A binder for prefoldin subunit 1 from Amphimedon queenslandica faced a mixed chemical problem at this site. The target offered a β-strand edge, whose backbone could take hydrogen-bonding partners, beside helices on which nonpolar side chains lay among polar and charged ones. A 94-residue minibinder had to fit both surfaces at once.

Target sequence: MADPELTKAFSEHHTKMIETNANVTRIQQQIEDHKSTARSSQLTERVIVSLPEGTRLYESIGRLFVLTAAAEVKEHMKTNQEEAQQKIKQLEKEKQTWETNLKQSEASIRELVSQKRK

Starting binder: SKKERRKELIEELEELIEELIEKARKKGKKNLPGVGFVFIDDDDDDDDDIKGIVLVINPNKGGKGRYIVIEAPNSKQVDEVLELLIEYLKELLQ

This is the structural model for those sequences.
Amino acid sequence: MADPELTKAFSEHHTKMIETNANVTRIQQQIEDHKSTARSSQLTERVIVSLPEGTRLYESIGRLFVLTAAAEVKEHMKTNQEEAQQKIKQLEKEKQTWETNLKQSEASIRELVSQKRK
Amino acid sequence: SKKERRKELIEELEELIEELIEKARKKGKKNLPGVGFVFIDDDDDDDDDIKGIVLVINPNKGGKGRYIVIEAPNSKQVDEVLELLIEYLKELLQ
């Protein structure tokens, strides 16, 4: 006869495993996207500072393109990099929370099994 | 020659763009980074047959990011802008 308490505990842990894997995968993809944004902004900044004198730069604002000084575009790229890095930090913390919660669930199962072996 | 050099740069740029599209397609991505545009001015029989270059850069994958348009200051400096775009795309492909 299967122990109902163990059966329920393993079923609940299995659900947490599925949720954790799905959320960690989603979060990791978001981290990669922000890393790509930060890298693209950095490359854009390098291109902007290397452009010939007299080069015209326009930024989109809504549906308009506005003539913008290179220094302003550079500052916007720097801000994009900083914002992306902050979002990455937040996402890494969220990812670790999911991973820690799953580890705690694993520890609970291990403890329950140990108690039942007696 | 200057016209031959420019044609080589444009050809290299086109190859890099094709490679970028293929890499995104292999990864299943539907959003591509910004792609440079080449404006060709019809100044017949002149060494300066491109008036400007438009590079559309979108560093934000979400599609609502800002776009930056880069316009070369004159036809003589188009090659310098093309070389920068080529290096930009090469690093982006890494």

All structures and outcomes here were computed, and none was measured in a laboratory.

At the start, the binder's strand 3 paired with the target strand through backbone hydrogen bonds from Tyr67, Val69 and Glu71 to target Ser60, Tyr58 and Arg56, respectively. The binder's helix 2 lay along the target from Arg39 to Pro52. Each trial modified, and was compared with, the best design so far, called the current lead.

## Trial 1: Y67Q/E91A

Y67Q/E91A was predicted to strengthen binding. On strand 3, Gln67 kept the tyrosine's hydrogen bonds to target Ser60, while its packing shifted from that serine to Phe65. On helix 2, Ala91 gave up a salt bridge to target Arg46 but still met Arg39 and Leu43. Backbone bonds survived at both positions, perhaps explaining why smaller side chains sufficed. Both replacements were carried forward.

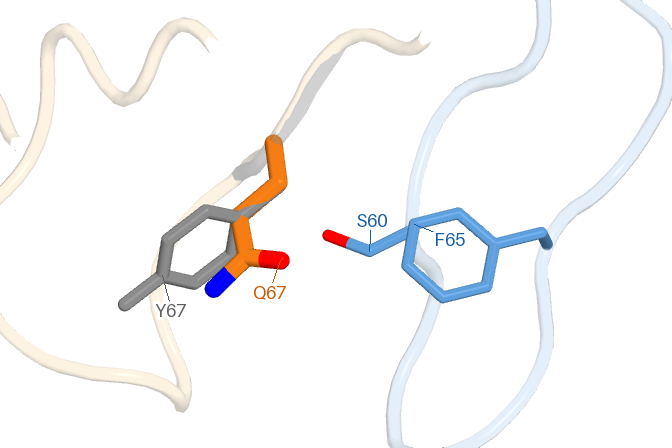
Y67Q is shown with target Ser60 and Phe65, with the old side chain gray, the new one orange and target residues blue, as in all the close-ups. Here and below, any dashes link polar atoms that lie close in one sampled model; the discussion ignores those that don't recur across predictions.

## Trial 2: I70A/E71R

The prediction for I70A/E71R was severely weakened binding. No reliable complex emerged, so the new contacts were unknown. On strand 3, Ile70 had rested against target Leu51 and Leu57, and Glu71 had formed a salt bridge with Arg56 and a hydrogen bond with Tyr58. Alanine would remove nonpolar bulk, and arginine would bring like charges together; either could have been responsible.

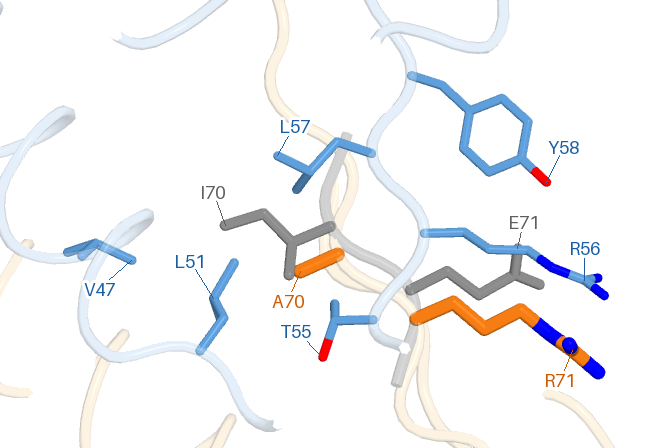
I70A/E71R is shown with target Leu51, Arg56, Leu57 and Tyr58.

## Trial 3: G28N/K61N/Y88M

G28N/K61N/Y88M was predicted to be tolerated, leaving the current lead in place. On helix 2, Met88 covered target Leu43, Thr44 and Val47 as tyrosine had, suggesting that this patch did not need a ring. In the binder's loops, position 28 remained without a stable contact and Asn61 only grazed target Thr37. The salt bridge from binder Glu71 to target Arg56 disappeared without evident cost.

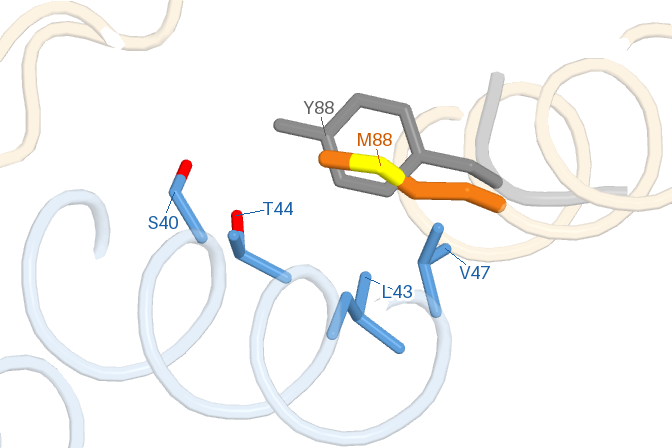
Y88M is shown with target Leu43, Thr44 and Val47.

## Trial 4: I57L/L84I/Q94P

I57L/L84I/Q94P was predicted to be highly damaging. Leu57, on binder strand 2, only brushed target Thr44, where isoleucine had packed. Ile84, on helix 2, added target Val47 to Ser50 and Leu51, and the terminal Pro94 lost a faint contact with Arg39. Binder Ile68, Tyr88 and Leu92 also lost contacts, so the altered side-chain shapes may have unsettled the wider fit.

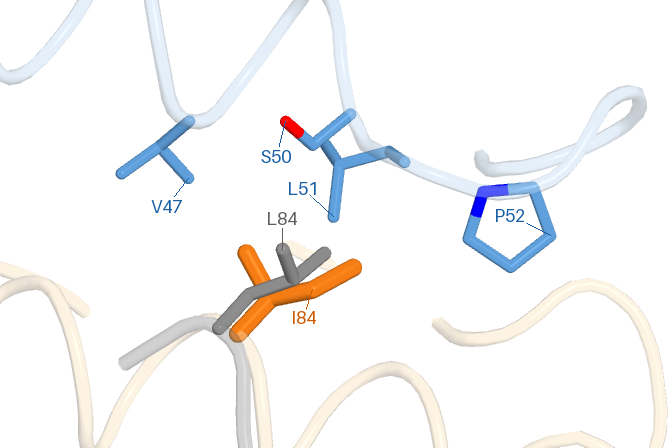
L84I is shown with target Val47, Ser50 and Leu51.

## Trial 5: L32M/L55V/R66H

Predicted binding strengthened with L32M/L55V/R66H. In the loop before strand 3, Arg66 had leaned on target His76, whereas His66 hydrogen-bonded to Glu59, a suitable acceptor for its ring. Binder Ile68 also reached that glutamate, although Glu71 and Pro73 lost some packing. Binder positions 32 and 55 had no stable target contact before or after, but indirect effects remained possible. All three replacements joined the current lead.

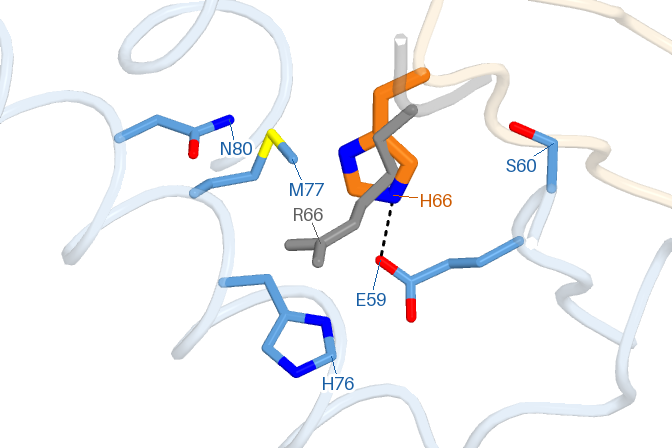
R66H is shown with target Glu59 and His76.

## Trial 6: R25E/D42P/K61N

R25E/D42P/K61N made no appreciable difference to predicted binding and was not retained. Binder positions 25, in helix 1, and 42, in a loop, made no lasting target contact in either form, and Asn61 again only skimmed target Thr37. Their peripheral placement probably explained the tolerance.

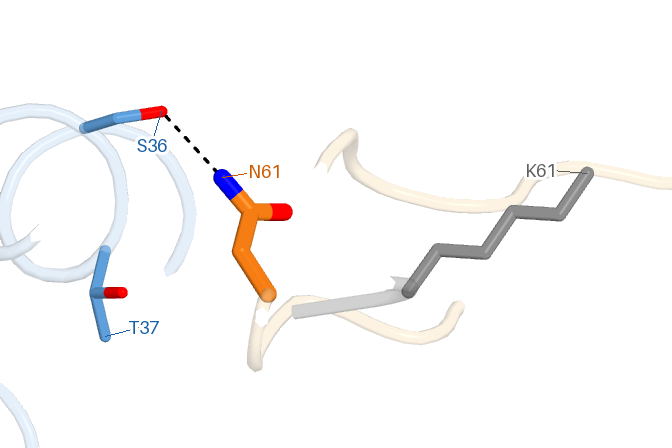
K61N is shown with target Ser36 and Thr37, with the old binder laid onto the new pose.

## Trial 7: I68M/P73N

I68M/P73N was predicted to weaken binding. On strand 3, Ile68 had fitted against target Glu59, Val73 and Met77; the methionine turned instead to Thr44, Ile48 and Leu57. Loop position 73 was only marginally engaged as either residue. Losing a β-branched side chain, which suits a strand, may have mattered, as may losing the proline's rigidity.

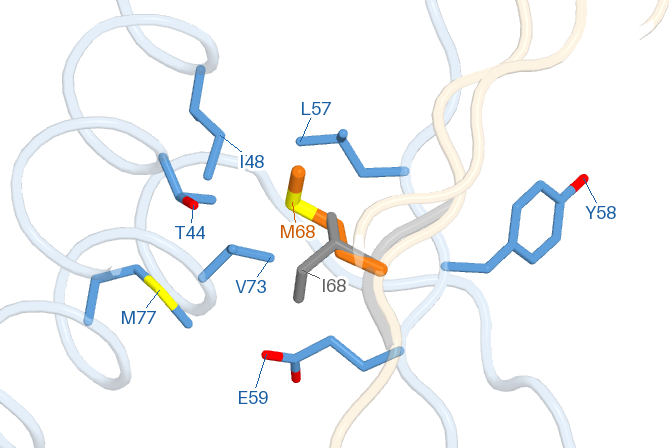
I68M is shown with target Thr44, Ile48, Leu57, Glu59, Val73 and Met77.

## Trial 8: H66R/A91E

Restoring two starting residues, H66R/A91E, was predicted to be tolerated. Arg66 formed a salt bridge with target Glu59 and a hydrogen bond with His76. Glu91 regained its bridge to target Arg46 but lost the backbone bond to Arg39. The added ion pairs brought no net benefit, perhaps because water competes well for exposed charges. The current lead kept His66 and Ala91.

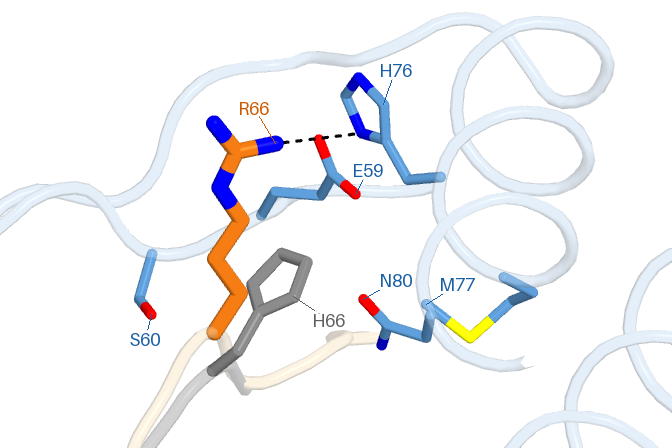
H66R is shown with target Glu59 and His76.

## Trial 9: P59L/Q77M

P59L/Q77M was predicted to be advantageous. In a binder loop, Leu59 lost the proline's backbone hydrogen bond to target Ser40 but packed against both Ser40 and Met77, plausibly a better use of that nonpolar methionine. On helix 2, the binder's own Met77 stayed on target Pro52 and exchanged a hydrogen bond to the Glu53 backbone for contact with Gly54. Binder His66 also gained a hydrogen bond to target Asn80. This variant became the current lead.

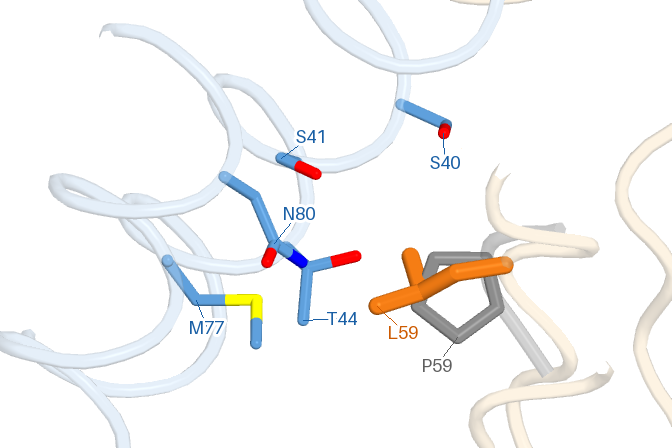
P59L is shown with target Ser40 and Met77.

## Trial 10: I57V/G65N/E71T

With I57V/G65N/E71T, binding was predicted to weaken drastically, and the binder could not be placed with confidence. Binder Ile57 and Gly65 had lain only lightly against target Thr44 and Ser60, respectively, whereas Glu71 had engaged Arg56 and Tyr58. Threonine lacks glutamate's charge and reach, making it a plausible cause, though the loop might also have needed its flexible glycine.

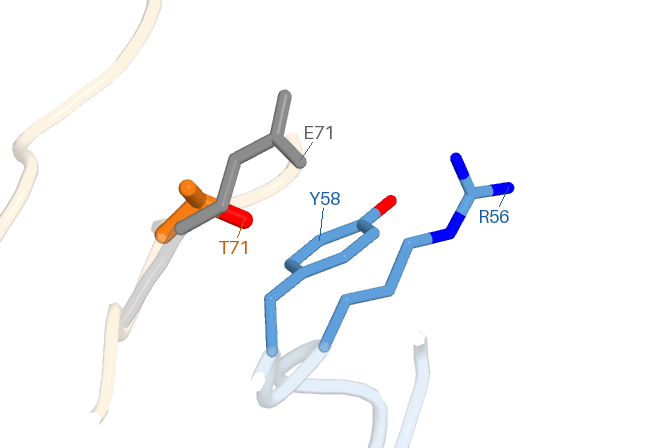
E71T is shown with target Arg56 and Tyr58.

## Trial 11: L59F/A72S

L59F/A72S was predicted to be damaging. Phe59 met target Ser40 and Met77 as leucine had, and Ser72, on strand 3, stayed at the fringe of target Thr55. However, binder Pro33, Lys61 and His66 lost interactions with target Ser40, Glu83 and Asn80, respectively. The larger ring may have displaced these loops, though the serine's share was unknown.

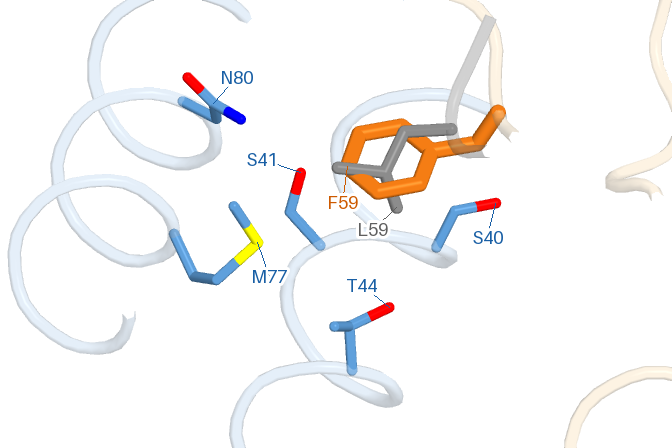
L59F is shown with target Ser40 and Met77.

## Trial 12: M77Q/E80R/Y88M

Predicted binding was essentially unchanged by M77Q/E80R/Y88M, all on helix 2, and the current lead stood. Gln77 and Arg80 still touched target Pro52, although contact with Gly54 was lost and binder Val81 left the proline. Met88 retained only target Val47. The charge reversal at position 80 may have been harmless because proline offers no charge to pair with.

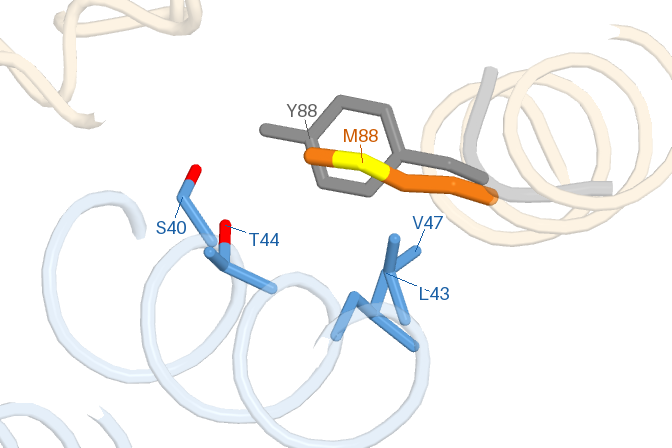
Y88M is shown with target Leu43, Thr44 and Val47.

## Trial 13: P33A/K61N

The loop replacements P33A/K61N were predicted to be tolerated but were not adopted. Ala33 loosened the contact with target Ser40. In the current lead, Lys61 had packed against target Thr37, hydrogen-bonded to Asn80 and formed a salt bridge with Glu83; asparagine left only slight contacts. These interactions therefore seemed dispensable.

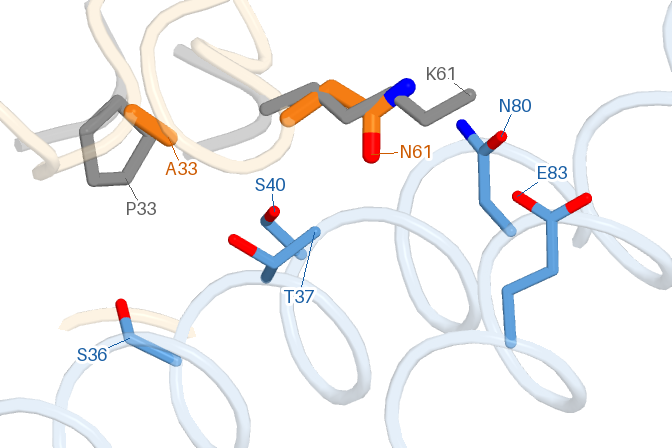
P33A/K61N is shown with target Ser40, Thr37, Asn80 and Glu83.

## Trial 14: M32L/L59P/M77Q

The reversions M32L/L59P/M77Q were predicted to weaken binding. Pro59 recovered its backbone bond to target Ser40 but gave up packing against Ser40 and Met77. Gln77 bonded to the target Glu53 backbone again, Leu32 grazed Ser36, and binder Lys61 lost its hold on Asn80 and Glu83. Because M77Q and the loss of Lys61 had been tolerated in other combinations, removing Leu59 was the likeliest cause, though it was not isolated.

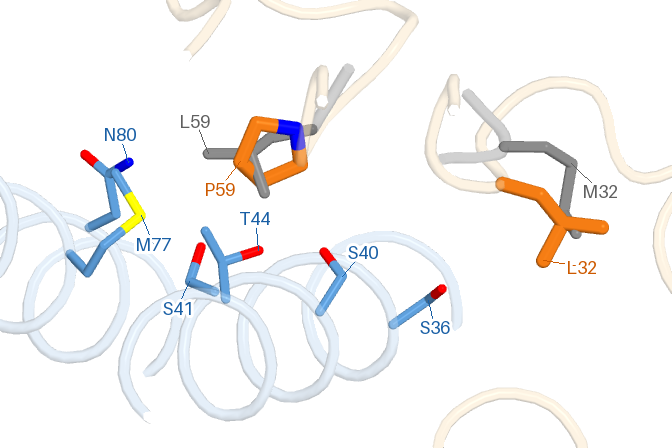
L59P/M32L is shown with target Ser36, Ser40 and Met77.

## Trial 15: P33Q/K61R/L84F

A large loss of binding was predicted for P33Q/K61R/L84F. Gln33 hydrogen-bonded to target Ser36 and Ser40, and Arg61 moved its salt bridge from Glu83 to Glu59. Phe84 met target Val47 in place of Ser50 and Leu51, while binder Glu71 lost its bond to Tyr58. The ring may have seated helix 2 poorly, in a way that new polar contacts could not offset.

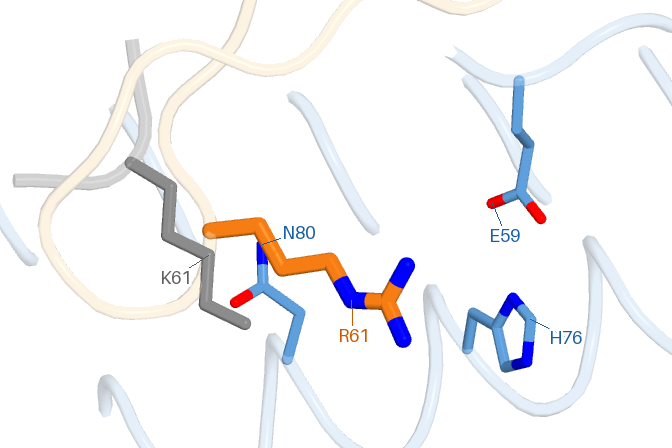
K61R is shown with target Glu59, His76 and Asn80, with the old binder laid onto the new pose.

## Trial 16: E71L/Y88Q

E71L/Y88Q was predicted to be severely damaging, with no dependable binding arrangement. Leucine could not reproduce the polar side-chain bonds from Glu71 to target Arg56 and Tyr58. Glutamine would bring a polar amide to the largely nonpolar patch around target Leu43 and Val47 that Tyr88 had covered. Either mismatch might have sufficed.

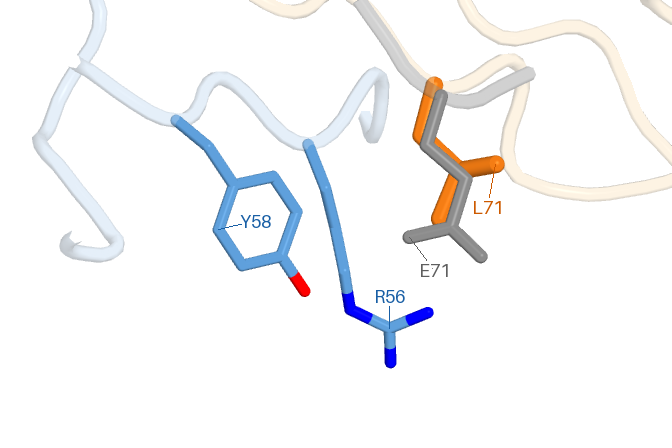
E71L is shown with target Arg56 and Tyr58.

## Trial 17: V56T/Y88M

V56T/Y88M was predicted to leave binding about the same and was set aside. Binder position 56, on strand 2, had no persistent target contact as either residue. Met88 lost target Leu43 but kept Thr44 and Val47, while binder Ile70 reached Ile48. Methionine again appeared nonpolar enough to stand in for tyrosine.

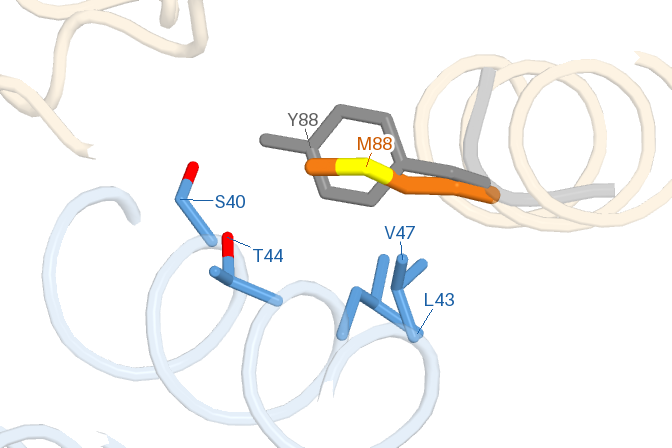
Y88M is shown with target Leu43, Thr44 and Val47.

## What the predictions favored

The best design came from trial 9 and carried L32M/L55V/P59L/R66H/Y67Q/Q77M/E91A. It was predicted to bind far more strongly than the starting design, with a confidently modelled interface.

Final binder: SKKERRKELIEELEELIEELIEKARKKGKKNMPGVGFVFIDDDDDDDDDIKGIVVVINLNKGGKGHQIVIEAPNSKMVDEVLELLIEYLKALLQ

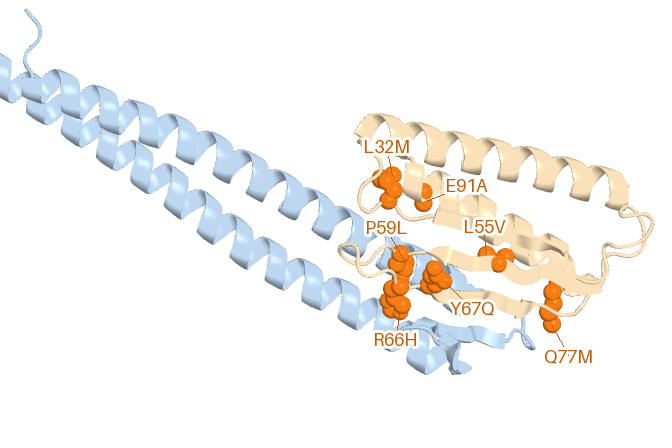
The whole final complex is shown with the target pale blue, the binder pale orange and the side chains that differ from the start as orange spheres.

Because replacements always came in groups, each positional preference was an inference. The predictions favored backbone pairing from binder positions 67, 69 and 71 to target Ser60, Tyr58 and Arg56. On that strand they favored isoleucine at 68, against target Val73 and Met77, isoleucine at 70, against Leu51 and Leu57, and glutamate at 71. Every variant lacking Glu71 fared far worse, although its salt bridge alone did not seem essential.

Against the target helices, the predictions favored leucine at binder position 59, facing Ser40 and Met77, leucine at 84, facing Ser50 and Leu51, and tyrosine or methionine at 88, over Val47. Binder positions 61, 66, 77, 80 and 91 allowed more latitude, and extra salt bridges at the rim brought no clear gain. The changes to avoid, on this computed evidence, were removing the acid at 71, trimming or reshaping the aliphatic side chains at 57, 68, 70 and 84, putting phenylalanine at 59 or 84, returning proline to 59, and placing a polar amide at 88.